# Design review: a minibinder for a bacterial HPt domain-containing protein

The starting design is a 64-residue minibinder whose two helices, joined by a loop, lie against a mostly helical face of a bacterial HPt domain-containing protein. Every structure and change in binding described here is computed, and none is confirmed by measurement.

Target sequence: MTENNSSTGHPFRIIEVRNNLKNKASRQEGISPKEAIEKAEARVADLAEEYDTRLKDDIEQLRELSSQISTQPVETWQKPLLRLVHDMEGQAGVFGFEIISFVSGSAGRVLEHAPPDHPKYLATIEAHCDAIFLVYNQKIRGDGGSAGRALVRGLKATADTCVPPAHDRRAQLRQQQEREAAAGGNDSGRR

Starting design: MTEKEREVAERIERGIREGAELIDKLRDLLAGNSDDAEEIMDLFIDIFLTLLREANELAIASLN

This is the structural model for those sequences.
């Protein structure tokens, strides 16, 4: 199914565009109401097409990077994927896909903070990507209600199994300092 | 059934299948972790499939 299923001109962006058009219509004297409506509809269609193209491009890029997860070394896809999901976290809500924004934030946390050799690392990232594809392809807008919040909660729980908690980070730092002290005789002034 | 209606029906069926597969993956990833994870997944299964059906019904209506 293609993006042209937007029979109403991409409704996920209408609220923001509607507010802008309301401001401009209040300044548009001397044209008929029919002409004003037609002009506003054309402007909405142009803006909706631009936003849909950007999100579609992000989804296509996500599909390419996610295909590398099982076939390429982590170094090949991790940083590009992190950049992509950070962009989507900030942008998808504007397109009406609040779930994608939340899931992208959760994926970014895994990519940025989880050890890549964790046994659930790859599967967790793949599940986040699969969720984004499902939500986008099925045009699930907004926060998805109870089901959407449950999906986001479940994905965040999978991320929690991979990402060290803050107290584990302090323990890891303490352990590193102990290793440096033991291995190097750090009381002799190293570091 | 028209060509367009068949294409929409196939998209809906694929979405349900992929949603179920995602739920299975999440269940596997959370297995043995907590009763909270199982409760979340049970709630999600029923509600998510309902939401997916509703979203697909809106997409079908927009084709008319």

On binder helix 1, R11 hydrogen-bonds to target Q138 and K25 forms a salt bridge with target D130. L22 rests against target A127 and A131, L26 against L155, L29 against K120, A123 and T158, and L30 against A157 and T158. On helix 2, I40 meets target R153, F44 meets L151, I47 meets S146 and A147, F48 meets L134, and L51 meets I140 and A147.

Each candidate is built from, and compared with, the best design so far, called the template. Residues numbered above 64 are always the target's; the others are the binder's unless marked.

## 1. R11→F

With R11→F in helix 1, the binder is predicted to fall far short of the template in binding the target. The arginine hydrogen-bonds to target Q138, including through a backbone bond, whereas the candidate cannot be placed reliably at all. A bulky, nonpolar ring probably suits this polar site poorly. The starting design remains the template.

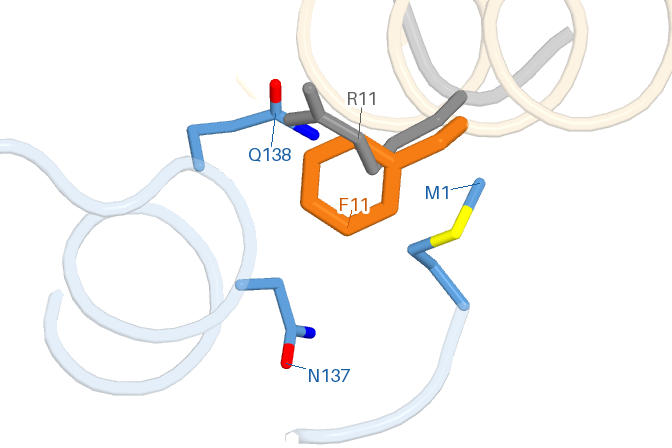
R11→F overlaid on the earlier design's pose near target M1, N137 and Q138, with the old side chain gray, the new one orange and target residues blue. Each close-up shows one of several predicted models, with close polar atoms joined by dashes; some don't hold up in repeat predictions, and the text doesn't count them.

## 2. D24→K and F48→L

When D24→K and F48→L are applied, predicted binding strengthens. Position 24, in helix 1, has no lasting contact with either charge. In helix 2, F48 touches target L134, but the smaller leucine finds no regular partner. The binder resettles, with F44 leaving L151 and I47 leaving A147. These losses do not explain the gain, and neither replacement can be credited alone. Both enter the template.

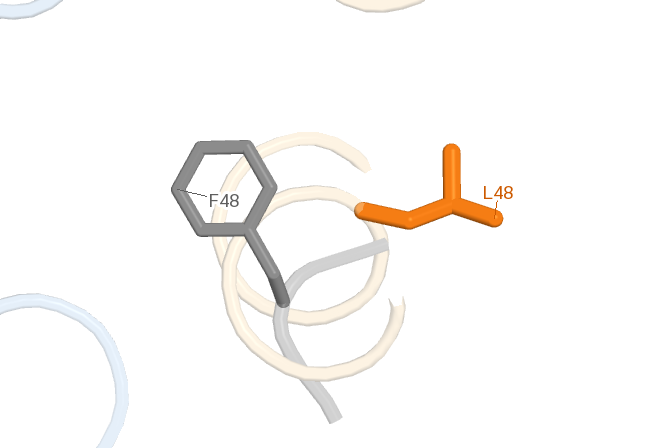
F48→L, with the old binder overlaid on the new pose and no target residue near enough to draw.

## 3. R11→S, E39→T and L51→Q

Following R11→S, E39→T and L51→Q, the target is expected to be bound about as well as by the template. Serine keeps only the backbone hydrogen bond to target Q138. In helix 2, threonine gives up the salt bridge from E39 to R153, and glutamine gives up the contact of L51 with Q138. The binder moves and I47 regains A147, which may offset the losses. The template is unchanged.

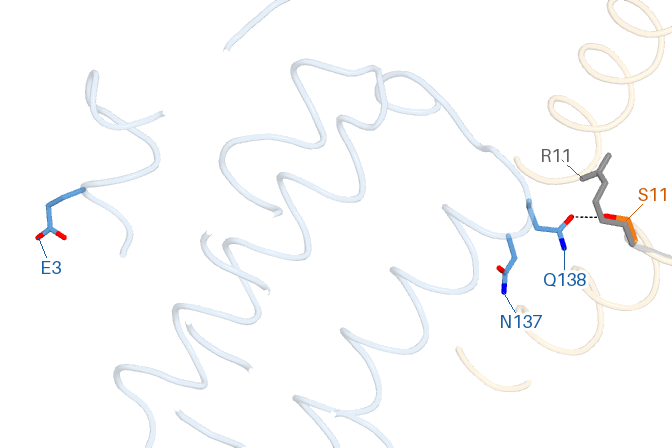
R11→S beside target E3, N137 and Q138.

## 4. G15→V and D46→L

If G15→V and D46→L are engineered into the binder, it becomes a far looser predicted partner. G15, in helix 1, just grazes target L134 and Q138, while D46, in helix 2, lies against A147. The candidate has no dependable placement. A branched valine may crowd the space that glycine leaves open, though the leucine could also be responsible. Neither is kept.

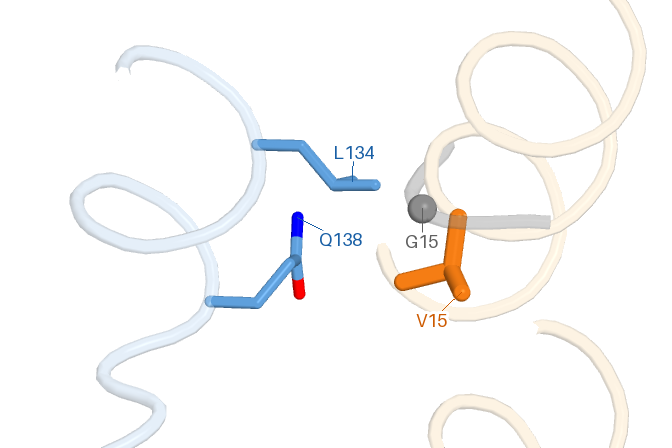
G15→V with target L134 and Q138.

## 5. L51→F

It would seem that L51→F leaves predicted affinity about where it was. This helix 2 leucine touches target Q138, and the ring reaches L134 and I140 as well. F44 also recovers L151, and I47 recovers A147. The site evidently has room for an aromatic group, but the wider contact brings no clear benefit, so the template keeps leucine.

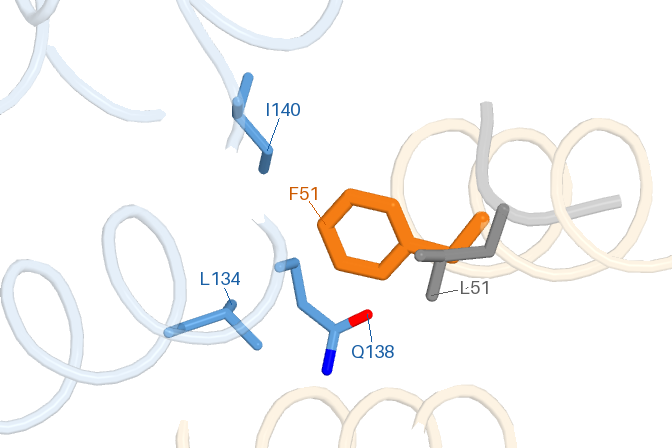
L51→F among target L134, Q138 and I140.

## 6. L26→V

Under L26→V, the modelled interaction is strongly favoured. In helix 1, leucine leans on target L155, whereas the shorter valine meets T158. The binder takes a new position in which I40 reaches A157, F44 reaches L151 and R11 reaches K139. R11 loses a hydrogen bond to Q138 but keeps the backbone one. Trimming this side chain while retaining a nonpolar contact plausibly lets the helices seat better. The candidate becomes the template.

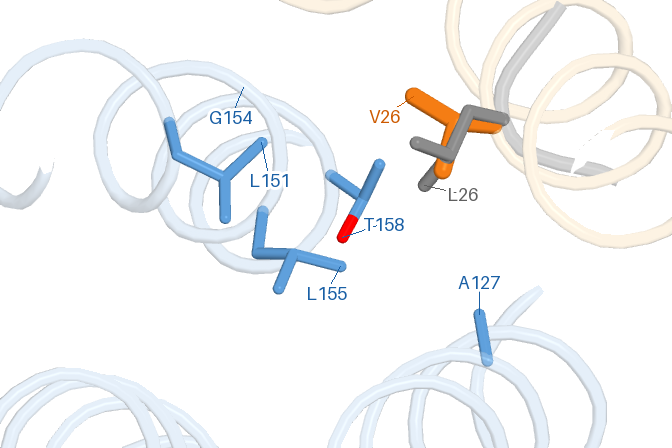
L26→V with target A127, L151, G154, L155 and T158.

## 7. R11→I, L22→Y and V26→F

Carrying R11→I, L22→Y and V26→F, all in helix 1, the binder is predicted to underperform the template by a wide margin. In the template, R11 lies along target Q138 and K139, L22 covers A127 and A131, and V26 meets T158. No convincing complex emerges for the candidate. The rings may be too large for this close-fitting surface, and position 11 again turns nonpolar, but these effects cannot be separated. All three are dropped.

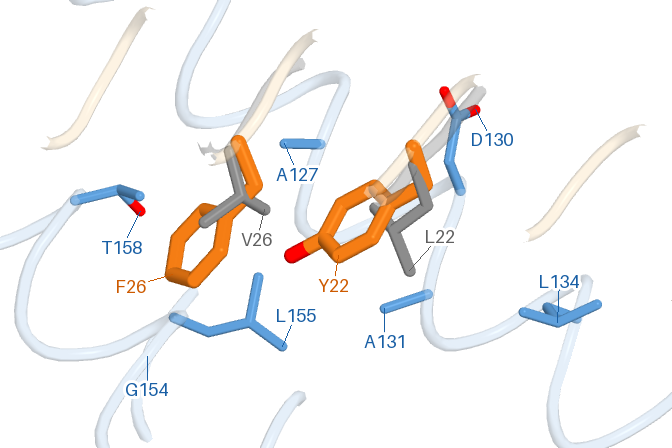
L22→Y and V26→F overlaid on the earlier design's pose, near target A127, A131, L155 and T158.

## 8. N33→S and I40→V

When N33→S and I40→V are applied, computed binding stays roughly the same. In the loop, N33 brushes target A157 and T161, and serine brushes only T161. In helix 2, I40 sits against R153 and A157, while valine merely skims them and G154. This end of the interface appears to tolerate slightly smaller side chains. The template stands.

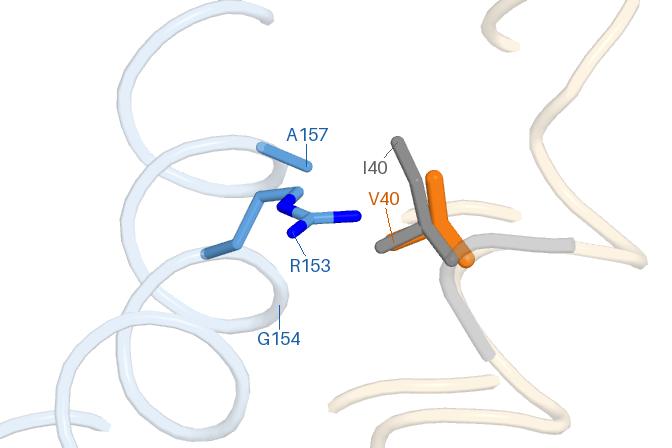
I40→V near target R153, G154 and A157.

## 9. L52→F

Following L52→F, the target is expected to be bound far less well than by the template. The helix 2 leucine nestles against target Q138 and I140, but phenylalanine holds no consistent contact. R11 regains a hydrogen bond to Q138 yet leaves K139, I40 leaves A157, and L48 loses the contact it has in the template with L134. Unlike at position 51, a ring here seems to fit badly enough to disturb distant packing. Leucine stays.

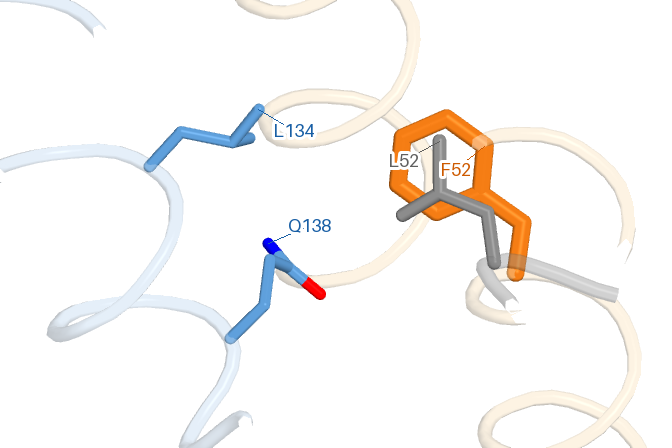
L52→F beside target L134 and Q138, with the old binder overlaid on the new pose.

## 10. R14→S and N56→Q

If R14→S and N56→Q are introduced, the binder is modelled as a much looser partner. R14 in helix 1 and N56 in helix 2 each touch target Q138 only lightly, and their replacements lose even that. Further away, I40 parts from A157 and L48 from L151. The local changes are too small to explain so large a drop, though a wider loosening may contribute. The template is retained.

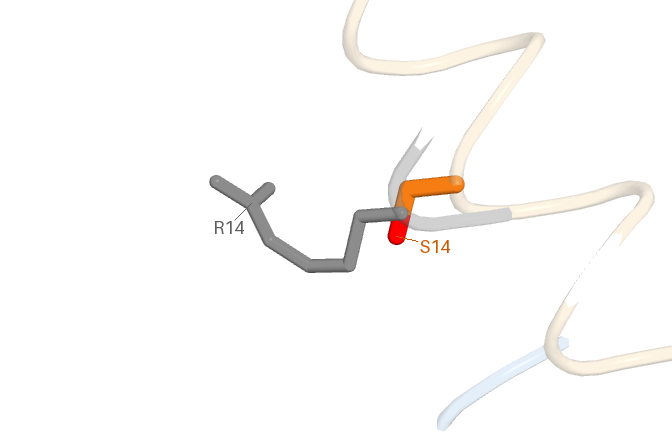
R14→S, with no target residue within drawing range.

## 11. L30→R and F44→T

It would seem that L30→R and F44→T leave predicted affinity far lower. L30 in helix 1 covers target A157 and T158, and F44 in helix 2 covers L151. With the replacements, the binder finds no trustworthy position. A charge at one site and a small polar group at the other probably break up the hydrophobic interface, in unknown shares. Neither is carried forward.

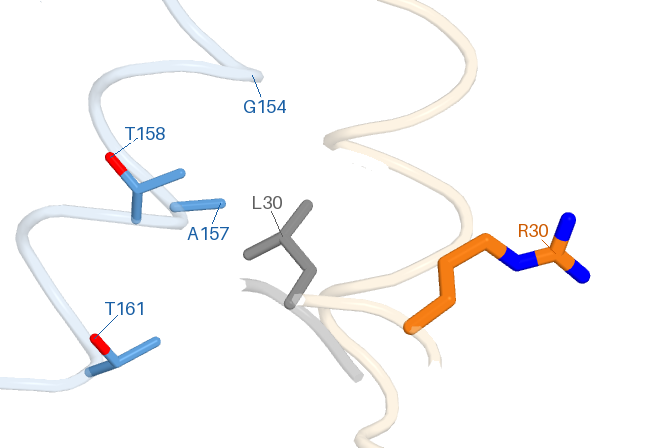
L30→R overlaid on the earlier design's pose, near target G154, A157, T158 and T161.

## 12. I40→V, I47→M and L48→Y

Under I40→V, I47→M and L48→Y, all in helix 2, the computed interaction is strongly disfavoured. Position 40 trades target R153 and A157 for A150 and G154. Methionine keeps A147 and tyrosine keeps L134 while adding I140, but both lose L151, which I47 and L48 touch. R11 also leaves K139. Since V40 is tolerated in candidate 8, the poorer coverage of L151 is the likelier cause. The template does not change.

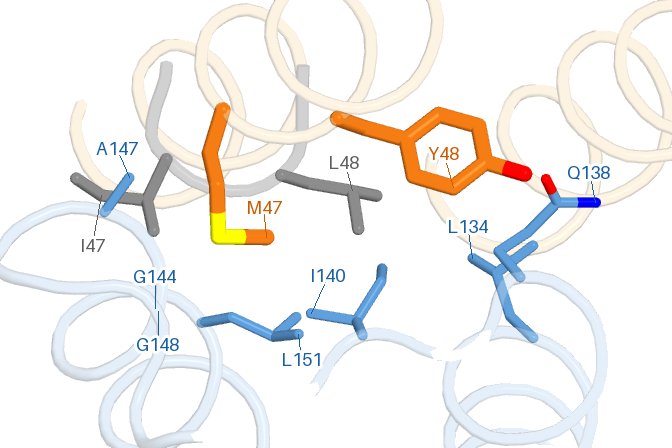
I47→M and L48→Y with target L134, I140, A147 and L151.

## 13. L22→Y and K25→M

The binder carrying L22→Y and K25→M in helix 1 is predicted to bind far more weakly than the template. L22 fits over target A127 and A131, and K25 pairs with D130; the candidate yields no credible arrangement. Methionine cannot form that salt bridge, and tyrosine may be too bulky for the alanine patch, as in candidate 7. Neither effect is isolated, and both replacements are discarded.

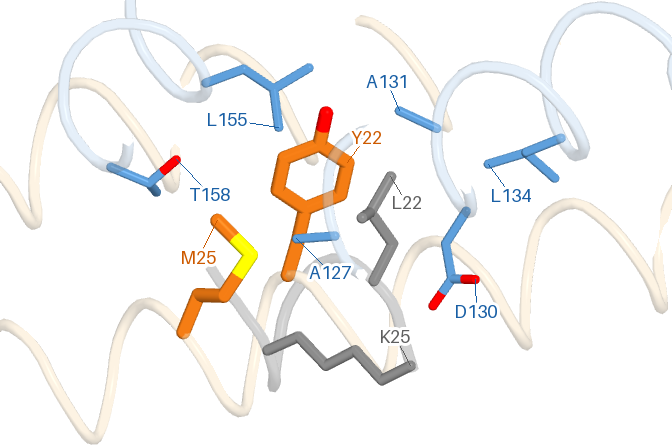
L22→Y and K25→M overlaid on the earlier design's pose, near target A127, D130 and A131.

## 14. R11→L, R14→K and V26→A

When R11→L, R14→K and V26→A are applied in helix 1, binding is expected to weaken sharply. The template's arginines lie by target Q138, and its valine meets T158, but the candidate's position is too uncertain to assign contacts. Leucine, like phenylalanine and isoleucine, may be ill suited to position 11. Alanine might also be too short to reach T158. The template stays.

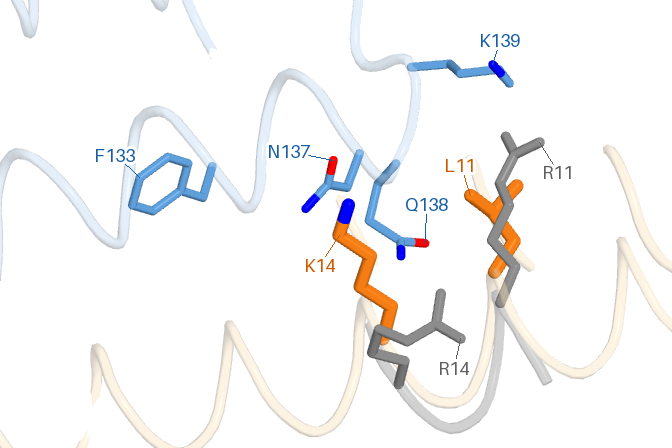
R11→L and R14→K overlaid on the earlier design's pose, near target N137, Q138 and K139.

## 15. R11→E and I47→M

Following R11→E and I47→M, predicted binding is far worse than the template's. In helix 1, glutamate keeps the backbone bond to target Q138 and turns a close approach of positive charges into a salt bridge with K139, though it no longer lies against either residue. In helix 2, methionine keeps A147 but exchanges L151 for A150. M47 also appears in candidate 12, so it is suspect, although never tested alone. The salt bridge does not rescue this pair, and neither replacement is kept.

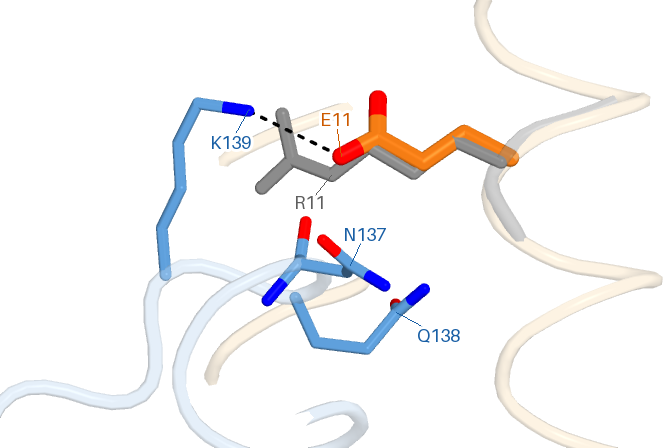
R11→E beside target N137, Q138 and K139.

## 16. N33→A, I47→G and T50→E

If N33→A, I47→G and T50→E are engineered into the binder, it becomes a tighter predicted partner. In the loop, alanine keeps only a faint touch on target T161. In helix 2, glycine gives up the hold of I47 on L151 and just grazes A147, while E50 reaches A147, which T50 does not. F44 gains G154, and L51 gains I99 and A147. Removing bulk at 47 may let its neighbours settle closer, though no single replacement can claim the gain. All three enter the template.

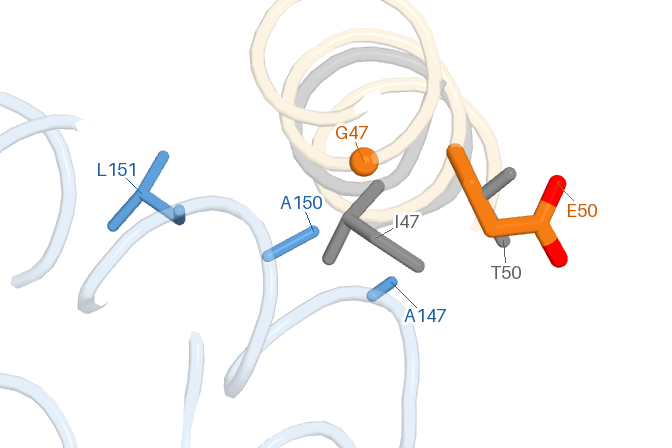
I47→G and T50→E with target A147, A150 and L151.

## The final design and what the target wants

Candidate 16 is the best overall, carrying D24→K, L26→V, N33→A, I47→G, F48→L and T50→E. It is predicted to bind far better than the start, through a confidently modelled interface.

Final design: MTEKEREVAERIERGIREGAELIKKVRDLLAGASDDAEEIMDLFIDGLLELLREANELAIASLN

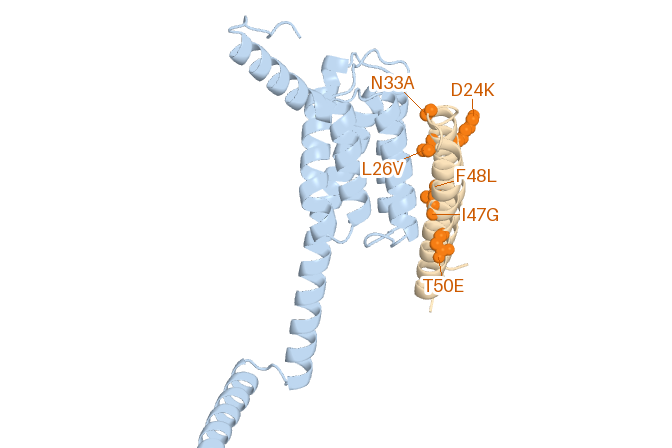
The whole final complex, with the target pale blue, the binder pale orange and the side chains that differ from the start as orange spheres.

The predictions favour a close-fitting, largely nonpolar face. On helix 1, that means leucine at 22 over target A127 and A131, and leucines at 29 and 30 around T158. Valine at 26 is the only gain traced to a single replacement. On helix 2, F44, L48, L51 and L52 cover the surface around target L134, I140 and L151, with I40 at the far end. Position 51 accepts phenylalanine, position 40 tolerates valine, and glycine at 47 is favoured in company with A33 and E50.

Polar groups line the rim: K25 pairs with target D130, D36 with R153, and R11 keeps its backbone bond to Q138. Positive charges remain close together at R11 and target K139, and at R14 and target R63, yet every candidate that replaces either arginine is predicted to be no better.

The predictions argue most directly against phenylalanine at 11 or 52. Evidence from combined replacements also cautions against other hydrophobic residues at 11, rings at 22 or 26, alanine at 26, methionine at 47 and tyrosine at 48. The same goes for polar groups at 30 and 44, added bulk at 15 and 46, loss of the charge at 25, and S14 paired with Q56. Overall, the modelled target rewards a good fit more than larger side chains or an extra salt bridge.